The target is a phage head-tail adaptor, or possibly one domain of it. The site combines its N-terminal loop, a neighboring patch of strands and a nearby helix. The binder is an antibody Fv with a heavy chain (HC) and a light chain (LC), each numbered sequentially.

Target sequence: MNSLTWDDTVTLIGTSGFAEDELGQQIPVTEETTVYCSKMPVSRQEFYLAGQSDIQVSEILVVHPYEYNGEKTVIFNGKKLHIIKTYQLSMDELELTCTERLGDKSG

Starting antibody: VH: QVQLQQSGADLVRPGASVKLSCTASGFTVTSSRIHWVKQRPEQGLEWIGRIIPRKGDTKYAPKFQDKATLTADTSSNTAYLQLSSLTSEDTAVYYCGRKRGLDSWGQGTTLTVSS VL: DIVMTQSQKLMSTSVGDRVSITCKASQIVTVFLAWYQQKPGQSPKPLIYLVKNRYTGVPDRFTGSGSGTDFTLTINNVQSDDLADYFCLQDHDTPYTFGAGTKLELK

Predicted structure:
């Protein structure tokens, strides 16, 4: 049913270290890596379960496992998304479940 | 373990048609797009087009629009390039490739068009 | 059609040298630029996708850089096994187009 076309791209945002600003505060040093991905449909069940919580699944993206290094943030189609779940579909396919909004709003 | 196995070399007459094959192993053609590329020594590499095998959707470079027809048979995991009205300009090596970045290439099929 | 120009058709080098092969697009292709190596009688070997990502098995001495319209493949510490044709591909817009290639040979 699902078509893995590998025609889209996603930018994985990783942290490679920390630096200090002029005030001595640590600022993360980010590393961006753009890879090809497949965009998968958000299933009706996944959408329904997300609608019952404070978490809205925006995208399900498939990348290759060797391209993923535990990043928690991606940029897809100009939008910053948060990876809330990973699932390895096969030796060559890693599914990233992404949301625009973290479920934690403690502010 | 991803492989694209292409049909063997072919010698054909001008004006004929030929159908070249590209069989996938290690993945199913429905999980990807299949691209075709022509190579001649003096003209270099030319993208012919691509097919989305699940739906049969095709896209062609304009110069190949009236020359090439791309098809696929999902039951045999095989994509095809048909070339019509062959001329000496169609003498080339033809490659198939997987997905947008062409991350895997077949070994190539040499087509010779001679009278 | 986007024209991909590799200004050097032939480059002579020595083992151990650093070589830079350039590729210029006639229009902005953002990050949709790949590099391939081809030896006589062989199919192209994928080296780099999306400007700078090495495929599995490609040595670190191959690096890609650039953005927009100007791209470079750099080979550090050239080995005799690196003597081949190198060409770029843009996969930003159809028809996808290739550079004419740069042949790397030993002095």
């Amino acid at each position: 049913m699902n078509s893995l076309t590998w025609d889209d791209t996603v930018t994985l945002i990783g942290t490679s270290g920390f630096a200090e600003d002029e005030l001595g505060q640590q600022i993360p040093v980010t590393e961006e890596t753009t890879v090809y991905c497949s965009k998968m449909p958000v299933s009706r069940q996944e959408f329904y379960l997300a609608g019952q919580s404070d978490i809205q699944v925006s995208e399900i993206l498939v990348v290759h496992p060797y391209e993923y290094n535990g990043e928690k943030t991606v940029i897809f189609n100009g939008k910053k998304l948060h990876i809330i779940k990973t699932y390895q579909l096969s030796m060559d396919e890693l599914e990233l479940t992404c949301t625009e909004r973290l479920g934690d709003k403690s502010g | 373990q991803v492989q694209l196995q292409q049909s063997g070399a072919d010698l054909v007459r001008p004006g004929a048609s030929v159908k070249l094959s590209c069989t996938a192993s290690g993945f199913t053609v429905t999980s990807s797009r299949i691209h075709w590329v022509k190579q001649r020594p003096e003209q270099g590499l030319e993208w012919i087009g691509r097919i989305i095998p699940r739906k049969g959707d095709t896209k062609y470079a304009p110069k190949f629009q009236d020359k090439a027809t791309l098809t696929a048979d999902t039951s045999s995991n095989t994509a095809y390039l048909q070339l019509s009205s062959l001329t000496s300009e169609d003498t080339a090596v033809y490659y198939c490739g997987r997905k947008r970045g062409l991350d895997s290439w077949g070994q190539g099929t040499t087509l010779t068009v001679s009278s | 059609d986007i024209v991909m120009t590799q200004s050097q058709k032939l480059m002579s080098t020595s083992v151990g040298d650093r070589v830079s092969i350039t590729c210029k697009a006639s229009q902005i292709v953002t990050v949709f630029l790949a590099w391939y190596q081809q030896k006589p009688g062989q199919s192209p070997k994928p080296l780099i996708y999306l400007v700078k990502n090495r495929y599995t098995g490609v040595p670190d001495r191959f690096t890609g850089s650039g953005s927009g319209t100007d791209f470079t493949l750099t080979i550090n510490n050239v080995q005799s096994d690196d003597l081949a044709d190198y060409f770029c591909l843009q996969d930003h817009d159809t028809p996808y187009t290739f550079g004419a290639g740069t042949k790397l040979e030993l002095k």

Residues marked HC or LC belong to the antibody, and all others to the target. At the start, the HC mainly faces the loop from Met1 to Asp7, while the LC covers Thr9, the strand from Thr34 to Tyr36, and helix residue Glu67. Every structure here is computed, and every statement about binding is a prediction drawn from a modeled interface. Each design is built from, and compared with, the best one so far, called the parent.

What happens with HC R33Y in CDR-H1 and LC D91K in CDR-L3?

Result: The pair is predicted to be strongly deleterious. In the parent, HC Arg33 forms a salt bridge with Asp7, and LC Asp91 hydrogen-bonds to Tyr36. Tyrosine has no charge to offer Asp7, and lysine cannot accept a hydrogen bond. The variant cannot be placed reliably on the target, and either mutation could be responsible.

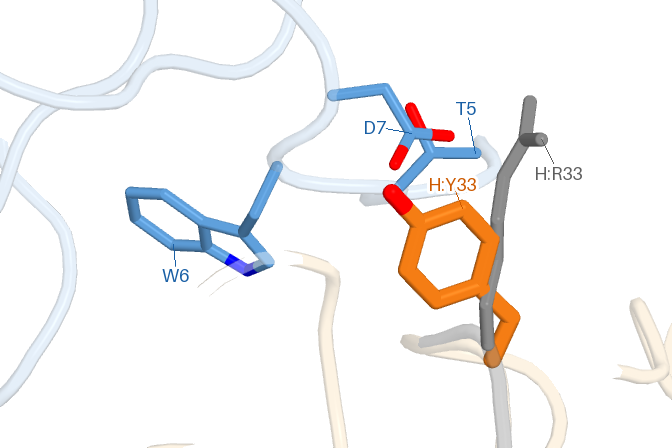
HC R33Y, laid onto the parent's pose, is shown by Thr5, Trp6 and Asp7, with the old side chain gray, the new one orange and target residues blue. Dashes in these pictures mark polar contacts in a single prediction; only those that persist from model to model count as bonds in the text.

How does the antibody fare with HC S31G in CDR-H1 and LC L50G in CDR-L2?

Result: This is a large predicted loss, with no dependable model of the complex. HC Ser31 only grazes Leu4 and Trp6, whereas LC Leu50 rests against Thr9, Thr34, Val35 and Tyr36. Removing that broad hydrophobic contact seems the likelier cause, although the mutations are not separated.

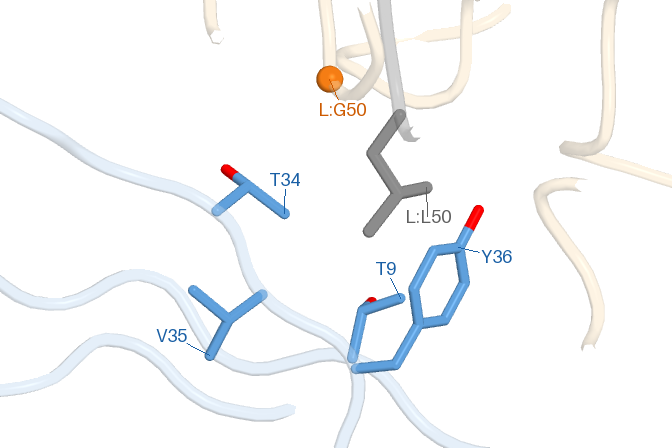
LC L50G is shown with Thr9, Thr34, Val35 and Tyr36.

What do HC K99I in CDR-H3 and LC D91A do together?

Result: They are predicted to destabilize the complex severely. HC Lys99 lies against Trp6 and hydrogen-bonds to His64, and LC Asp91 bonds to Tyr36. Neither new side chain can form a hydrogen bond, which may explain why the binding mode becomes uncertain.

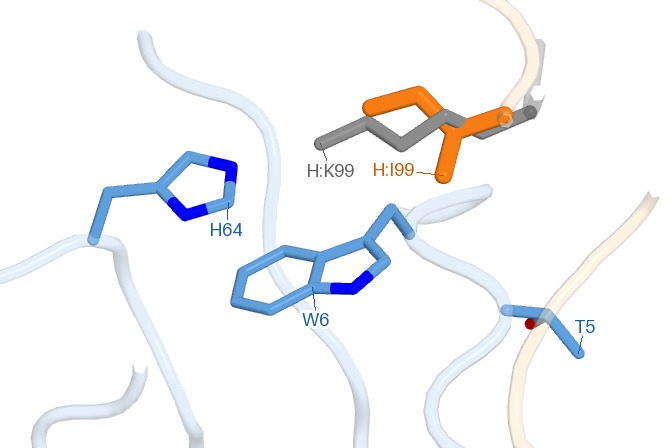
HC K99I is shown with Thr5, Trp6 and His64.

What follows from HC R54K in CDR-H2 combined with LC D91N?

Result: The combination is predicted to be beneficial and becomes the parent. HC residue 54 keeps its charge but shifts its contact from Met1 to Ser3. LC Asn91 preserves the hydrogen bond to Tyr36, so that bond needs no negative charge. Elsewhere, HC Ser32 loses its backbone hydrogen bond to Leu4, and HC Lys99 its bond to His64. These contacts do not readily explain the gain, and neither mutation can be credited alone.

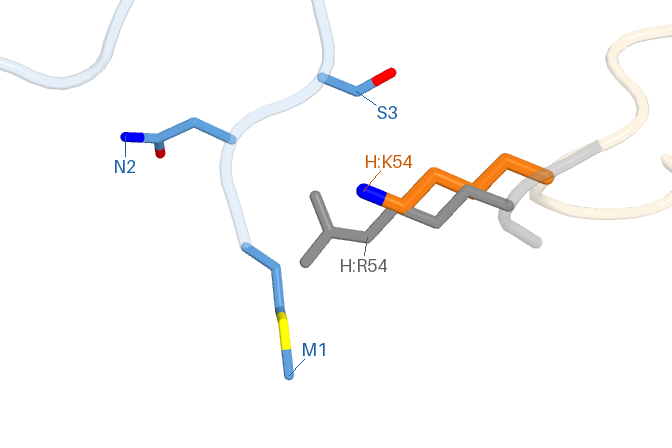
HC R54K is shown with Met1, Asn2 and Ser3.

What is the effect of HC S31Y together with HC R100G in CDR-H3?

Result: The predicted effect is strongly negative, and the variant has no trustworthy placement. In the parent, HC Arg100 hydrogen-bonds to the backbone of Asp7 and leans on Tyr36, linking loop and strand. Glycine can do neither. A bulky tyrosine might also crowd the loop where HC Ser31 brushes Leu4, Thr5 and Trp6.

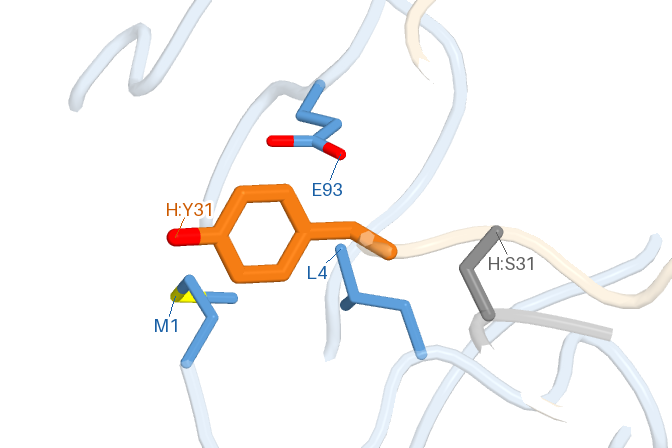
HC S31Y is shown with Met1, Leu4 and Glu93.

What does HC R33Q do on its own?

Result: It brings a large predicted loss. Glutamine is polar but neutral, so it cannot reproduce the salt bridge from HC Arg33 to Asp7, and no reliable complex emerges. Because this mutation comes alone, it points to HC position 33 itself, and probably to its charge.

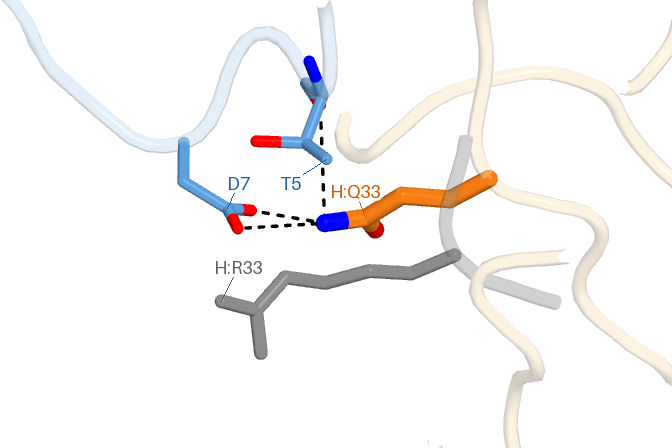
HC R33Q is shown with Thr5 and Asp7.

How does the single mutation HC R100F fare?

Result: It is predicted to be highly deleterious, leaving the antibody's position unresolved. Phenylalanine could in principle pack against Tyr36, but it lacks arginine's charge, flexible reach and ability to donate a hydrogen bond to the Asp7 backbone. Bulk alone appears insufficient here.

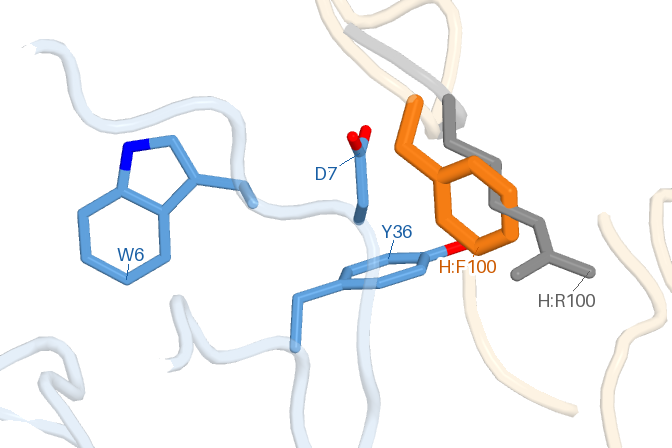
HC R100F is shown with Trp6, Asp7 and Tyr36.

What about HC R100Y, paired with LC K52R in CDR-L2?

Result: The pair is predicted to destabilize the complex greatly, and no convincing arrangement is found. LC Lys52 hydrogen-bonds to the backbone of Glu32 in the parent, a role arginine could plausibly fill. Suspicion therefore falls on the loss of HC Arg100, as with glycine and phenylalanine, though LC K52R is never tested alone.

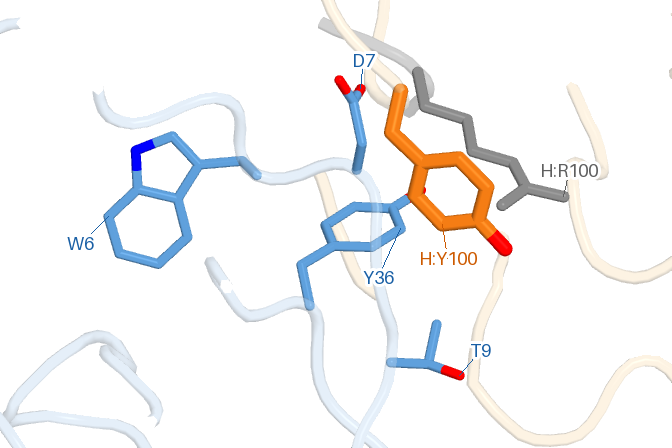
HC R100Y is shown with Trp6, Asp7, Thr9 and Tyr36.

What changes with HC G101D in CDR-H3 and LC N91I?

Result: The predicted effect is negative. HC Asp101 presses on Tyr36, which glycine hardly reached, but nonpolar LC Ile91 gives up the hydrogen bond to that tyrosine. Packing also fades between HC Arg33 and Asp7, HC Arg100 and Tyr36, and LC Leu50 and Thr9. A new salt bridge from LC Lys52 to Glu31 apparently does not make up for this wider loosening.

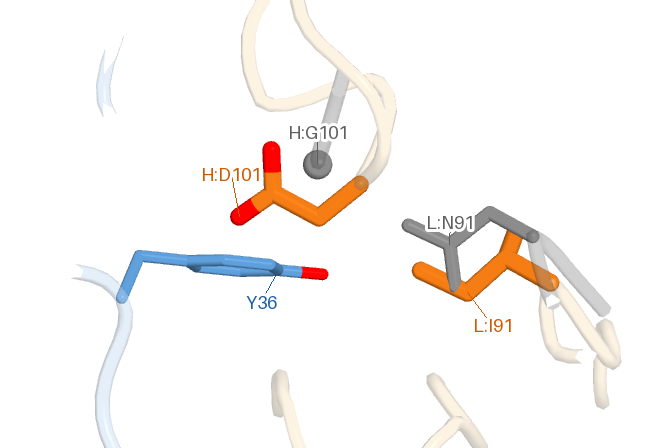
HC G101D and LC N91I are shown with Tyr36.

How does HC R33K behave alongside the reversion LC N91D?

Result: The design is predicted to be neutral, so the parent stays. HC Lys33 keeps the salt bridge to Asp7 while its packing moves to Thr5, and LC Asp91 still bonds to Tyr36. HC Ser31 and HC Ser32 gain contacts with Leu4, and HC Ser31 also with Trp6, while LC Lys52 loses its bond to Glu32. Set beside tyrosine and glutamine, lysine suggests that positive charge is what HC position 33 needs.

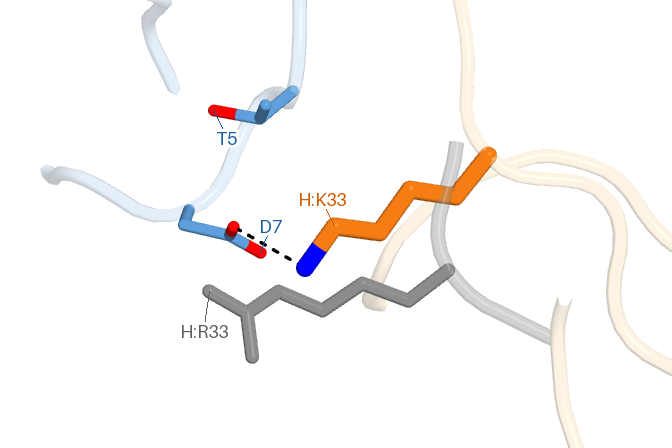
HC R33K is shown with Thr5 and Asp7.

What does LC L50V do by itself?

Result: This is a predicted loss. The shorter valine still meets Thr34 and Tyr36 but no longer packs against Thr9 or Val35. LC Tyr49 picks up contact with Val35, yet leucine seems to fill this patch better.

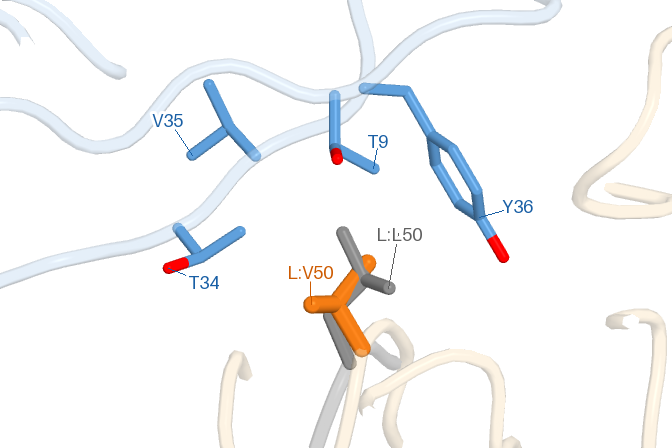
LC L50V is shown with Thr9, Thr34, Val35 and Tyr36.

And what does LC L50M do?

Result: Methionine is predicted to be strongly deleterious, and the complex cannot be modeled with confidence. It is hydrophobic like leucine, but longer, unbranched and more flexible. Taken with valine, this suggests that the strand surface selects for shape as well as hydrophobicity.

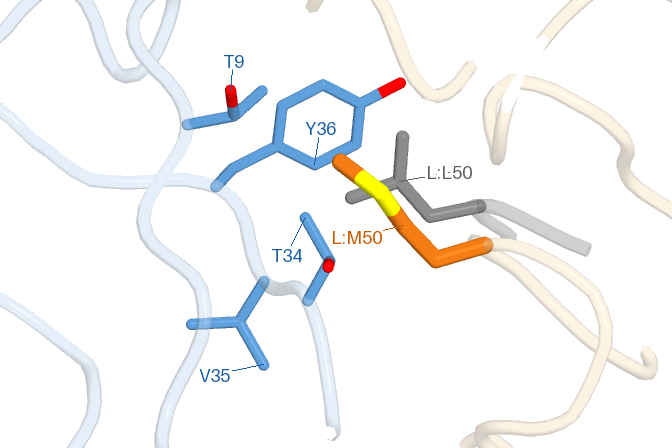
LC L50M is shown with Thr9, Thr34, Val35 and Tyr36.

What comes of the framework mutation LC Y49P together with LC L50Y?

Result: The predicted effect is sharply negative, with no credible bound structure. LC Tyr49 normally lies against Tyr36 and hydrogen-bonds to Glu67. Proline removes both the aromatic ring and the hydroxyl, and may distort the backbone. Tyrosine may also be too large for the space LC Leu50 occupies.

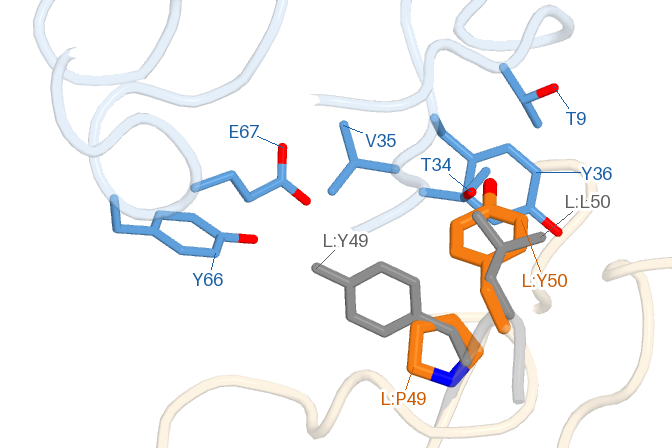
LC L50Y and LC Y49P, laid onto the parent's pose, are shown with Thr9, Thr34, Val35, Tyr36, Tyr66 and Glu67.

What is the effect of HC S32R in CDR-H1?

Result: It is predicted to stabilize the complex and is carried forward. Serine only skims Leu4, whereas HC Arg32 hydrogen-bonds to the backbones of Met1 and Leu4. Its neighbor HC Ser31 now bonds to the Asn2 backbone and rests on Ser3. A long hydrogen-bond donor seems well suited to a loop whose backbone carbonyls are exposed.

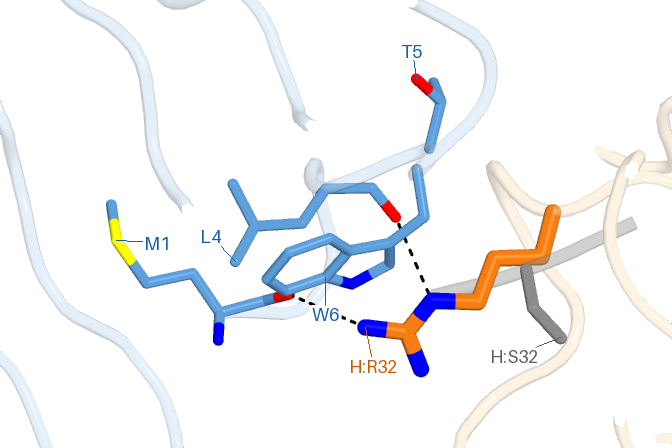
HC S32R is shown with Met1, Leu4, Thr5 and Trp6.

What happens with HC I52K in CDR-H2 and LC Y55E in CDR-L2?

Result: The pair gives a predicted gain and becomes the parent. Neither position touches the target consistently, before or after, so direct contacts do not explain the outcome. Longer-range electrostatics or a change in loop support could contribute, but the two mutations cannot be told apart.

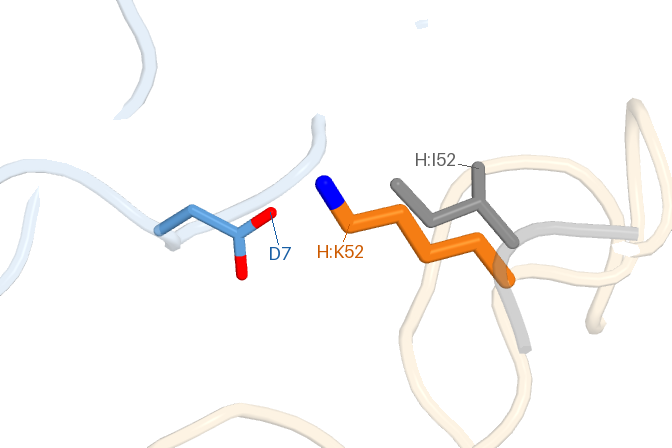
HC I52K is shown with Asp7.

How does HC R33Q fare in this parent?

Result: It is again a large predicted loss. This time the complex can be modeled, and HC Gln33 both touches and hydrogen-bonds to Asp7, but the salt bridge is gone. HC Arg32 gains packing on Trp6 and loses its bond to Met1. A neutral hydrogen bond appears to be a poor substitute for the charge pair.

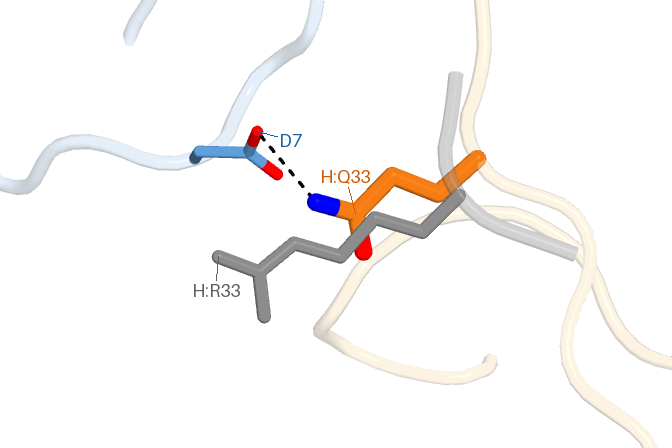
HC R33Q is shown with Asp7.

What do HC T28S in CDR-H1 and HC G56D in CDR-H2 do?

Result: They are predicted to be neutral and are not kept. HC Ser28 stays against Asn2 but lacks the hydrogen bond that threonine makes, and HC position 56 has no lasting target contact either way. That bond may matter little, unless the mutations offset each other.

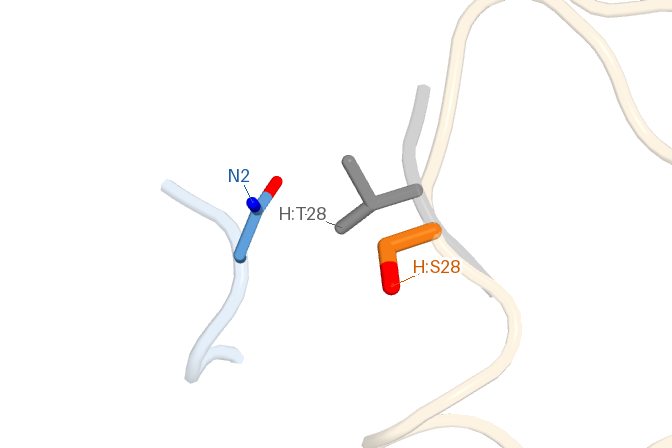
HC T28S is shown with Asn2.

The best design overall carries HC S32R, I52K and R54K with LC Y55E and D91N. It is predicted to bind far better than the starting antibody, although its modeled interface is only moderately confident.

Final antibody: VH: QVQLQQSGADLVRPGASVKLSCTASGFTVTSRRIHWVKQRPEQGLEWIGRIKPKKGDTKYAPKFQDKATLTADTSSNTAYLQLSSLTSEDTAVYYCGRKRGLDSWGQGTTLTVSS VL: DIVMTQSQKLMSTSVGDRVSITCKASQIVTVFLAWYQQKPGQSPKPLIYLVKNRETGVPDRFTGSGSGTDFTLTINNVQSDDLADYFCLQNHDTPYTFGAGTKLELK

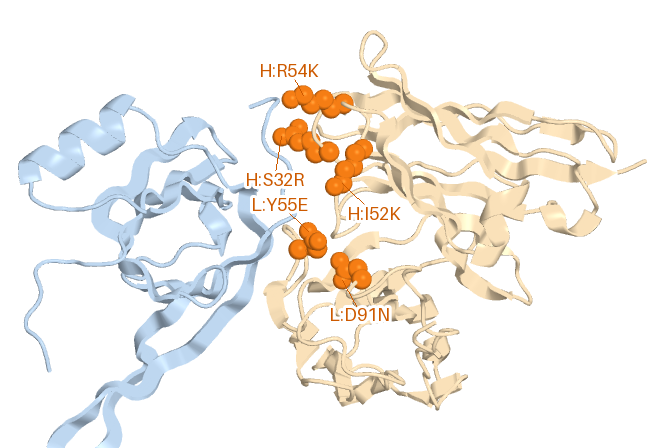
The whole final complex is shown with the target pale blue, the antibody pale orange and the side chains that differ from the start as orange spheres.

On the target's N-terminal loop, the predictions favor a positive charge at HC 33 to pair with Asp7, and arginine at HC 32 to reach the backbone of Met1 and Leu4. They also favor keeping HC Arg100, which in the final model packs against Tyr36 without its earlier bond to Asp7. HC Lys99 lies on Trp6, though its contribution is never isolated.

On the strands, the predictions favor leucine at LC 50, covering Thr34, Val35 and Tyr36, and a small polar partner for Tyr36 at LC 91, either asparagine or aspartate. LC Tyr49 links Tyr36 to Glu67, while LC Lys52 and LC Asn53 bond to the strand backbone. The changes they disfavor are a neutral residue at HC 33, an aromatic residue or glycine at HC 100, and a different size or shape at LC 50. Designs with a nonpolar or positive residue at LC 91 also score as predicted losses, though always alongside another mutation.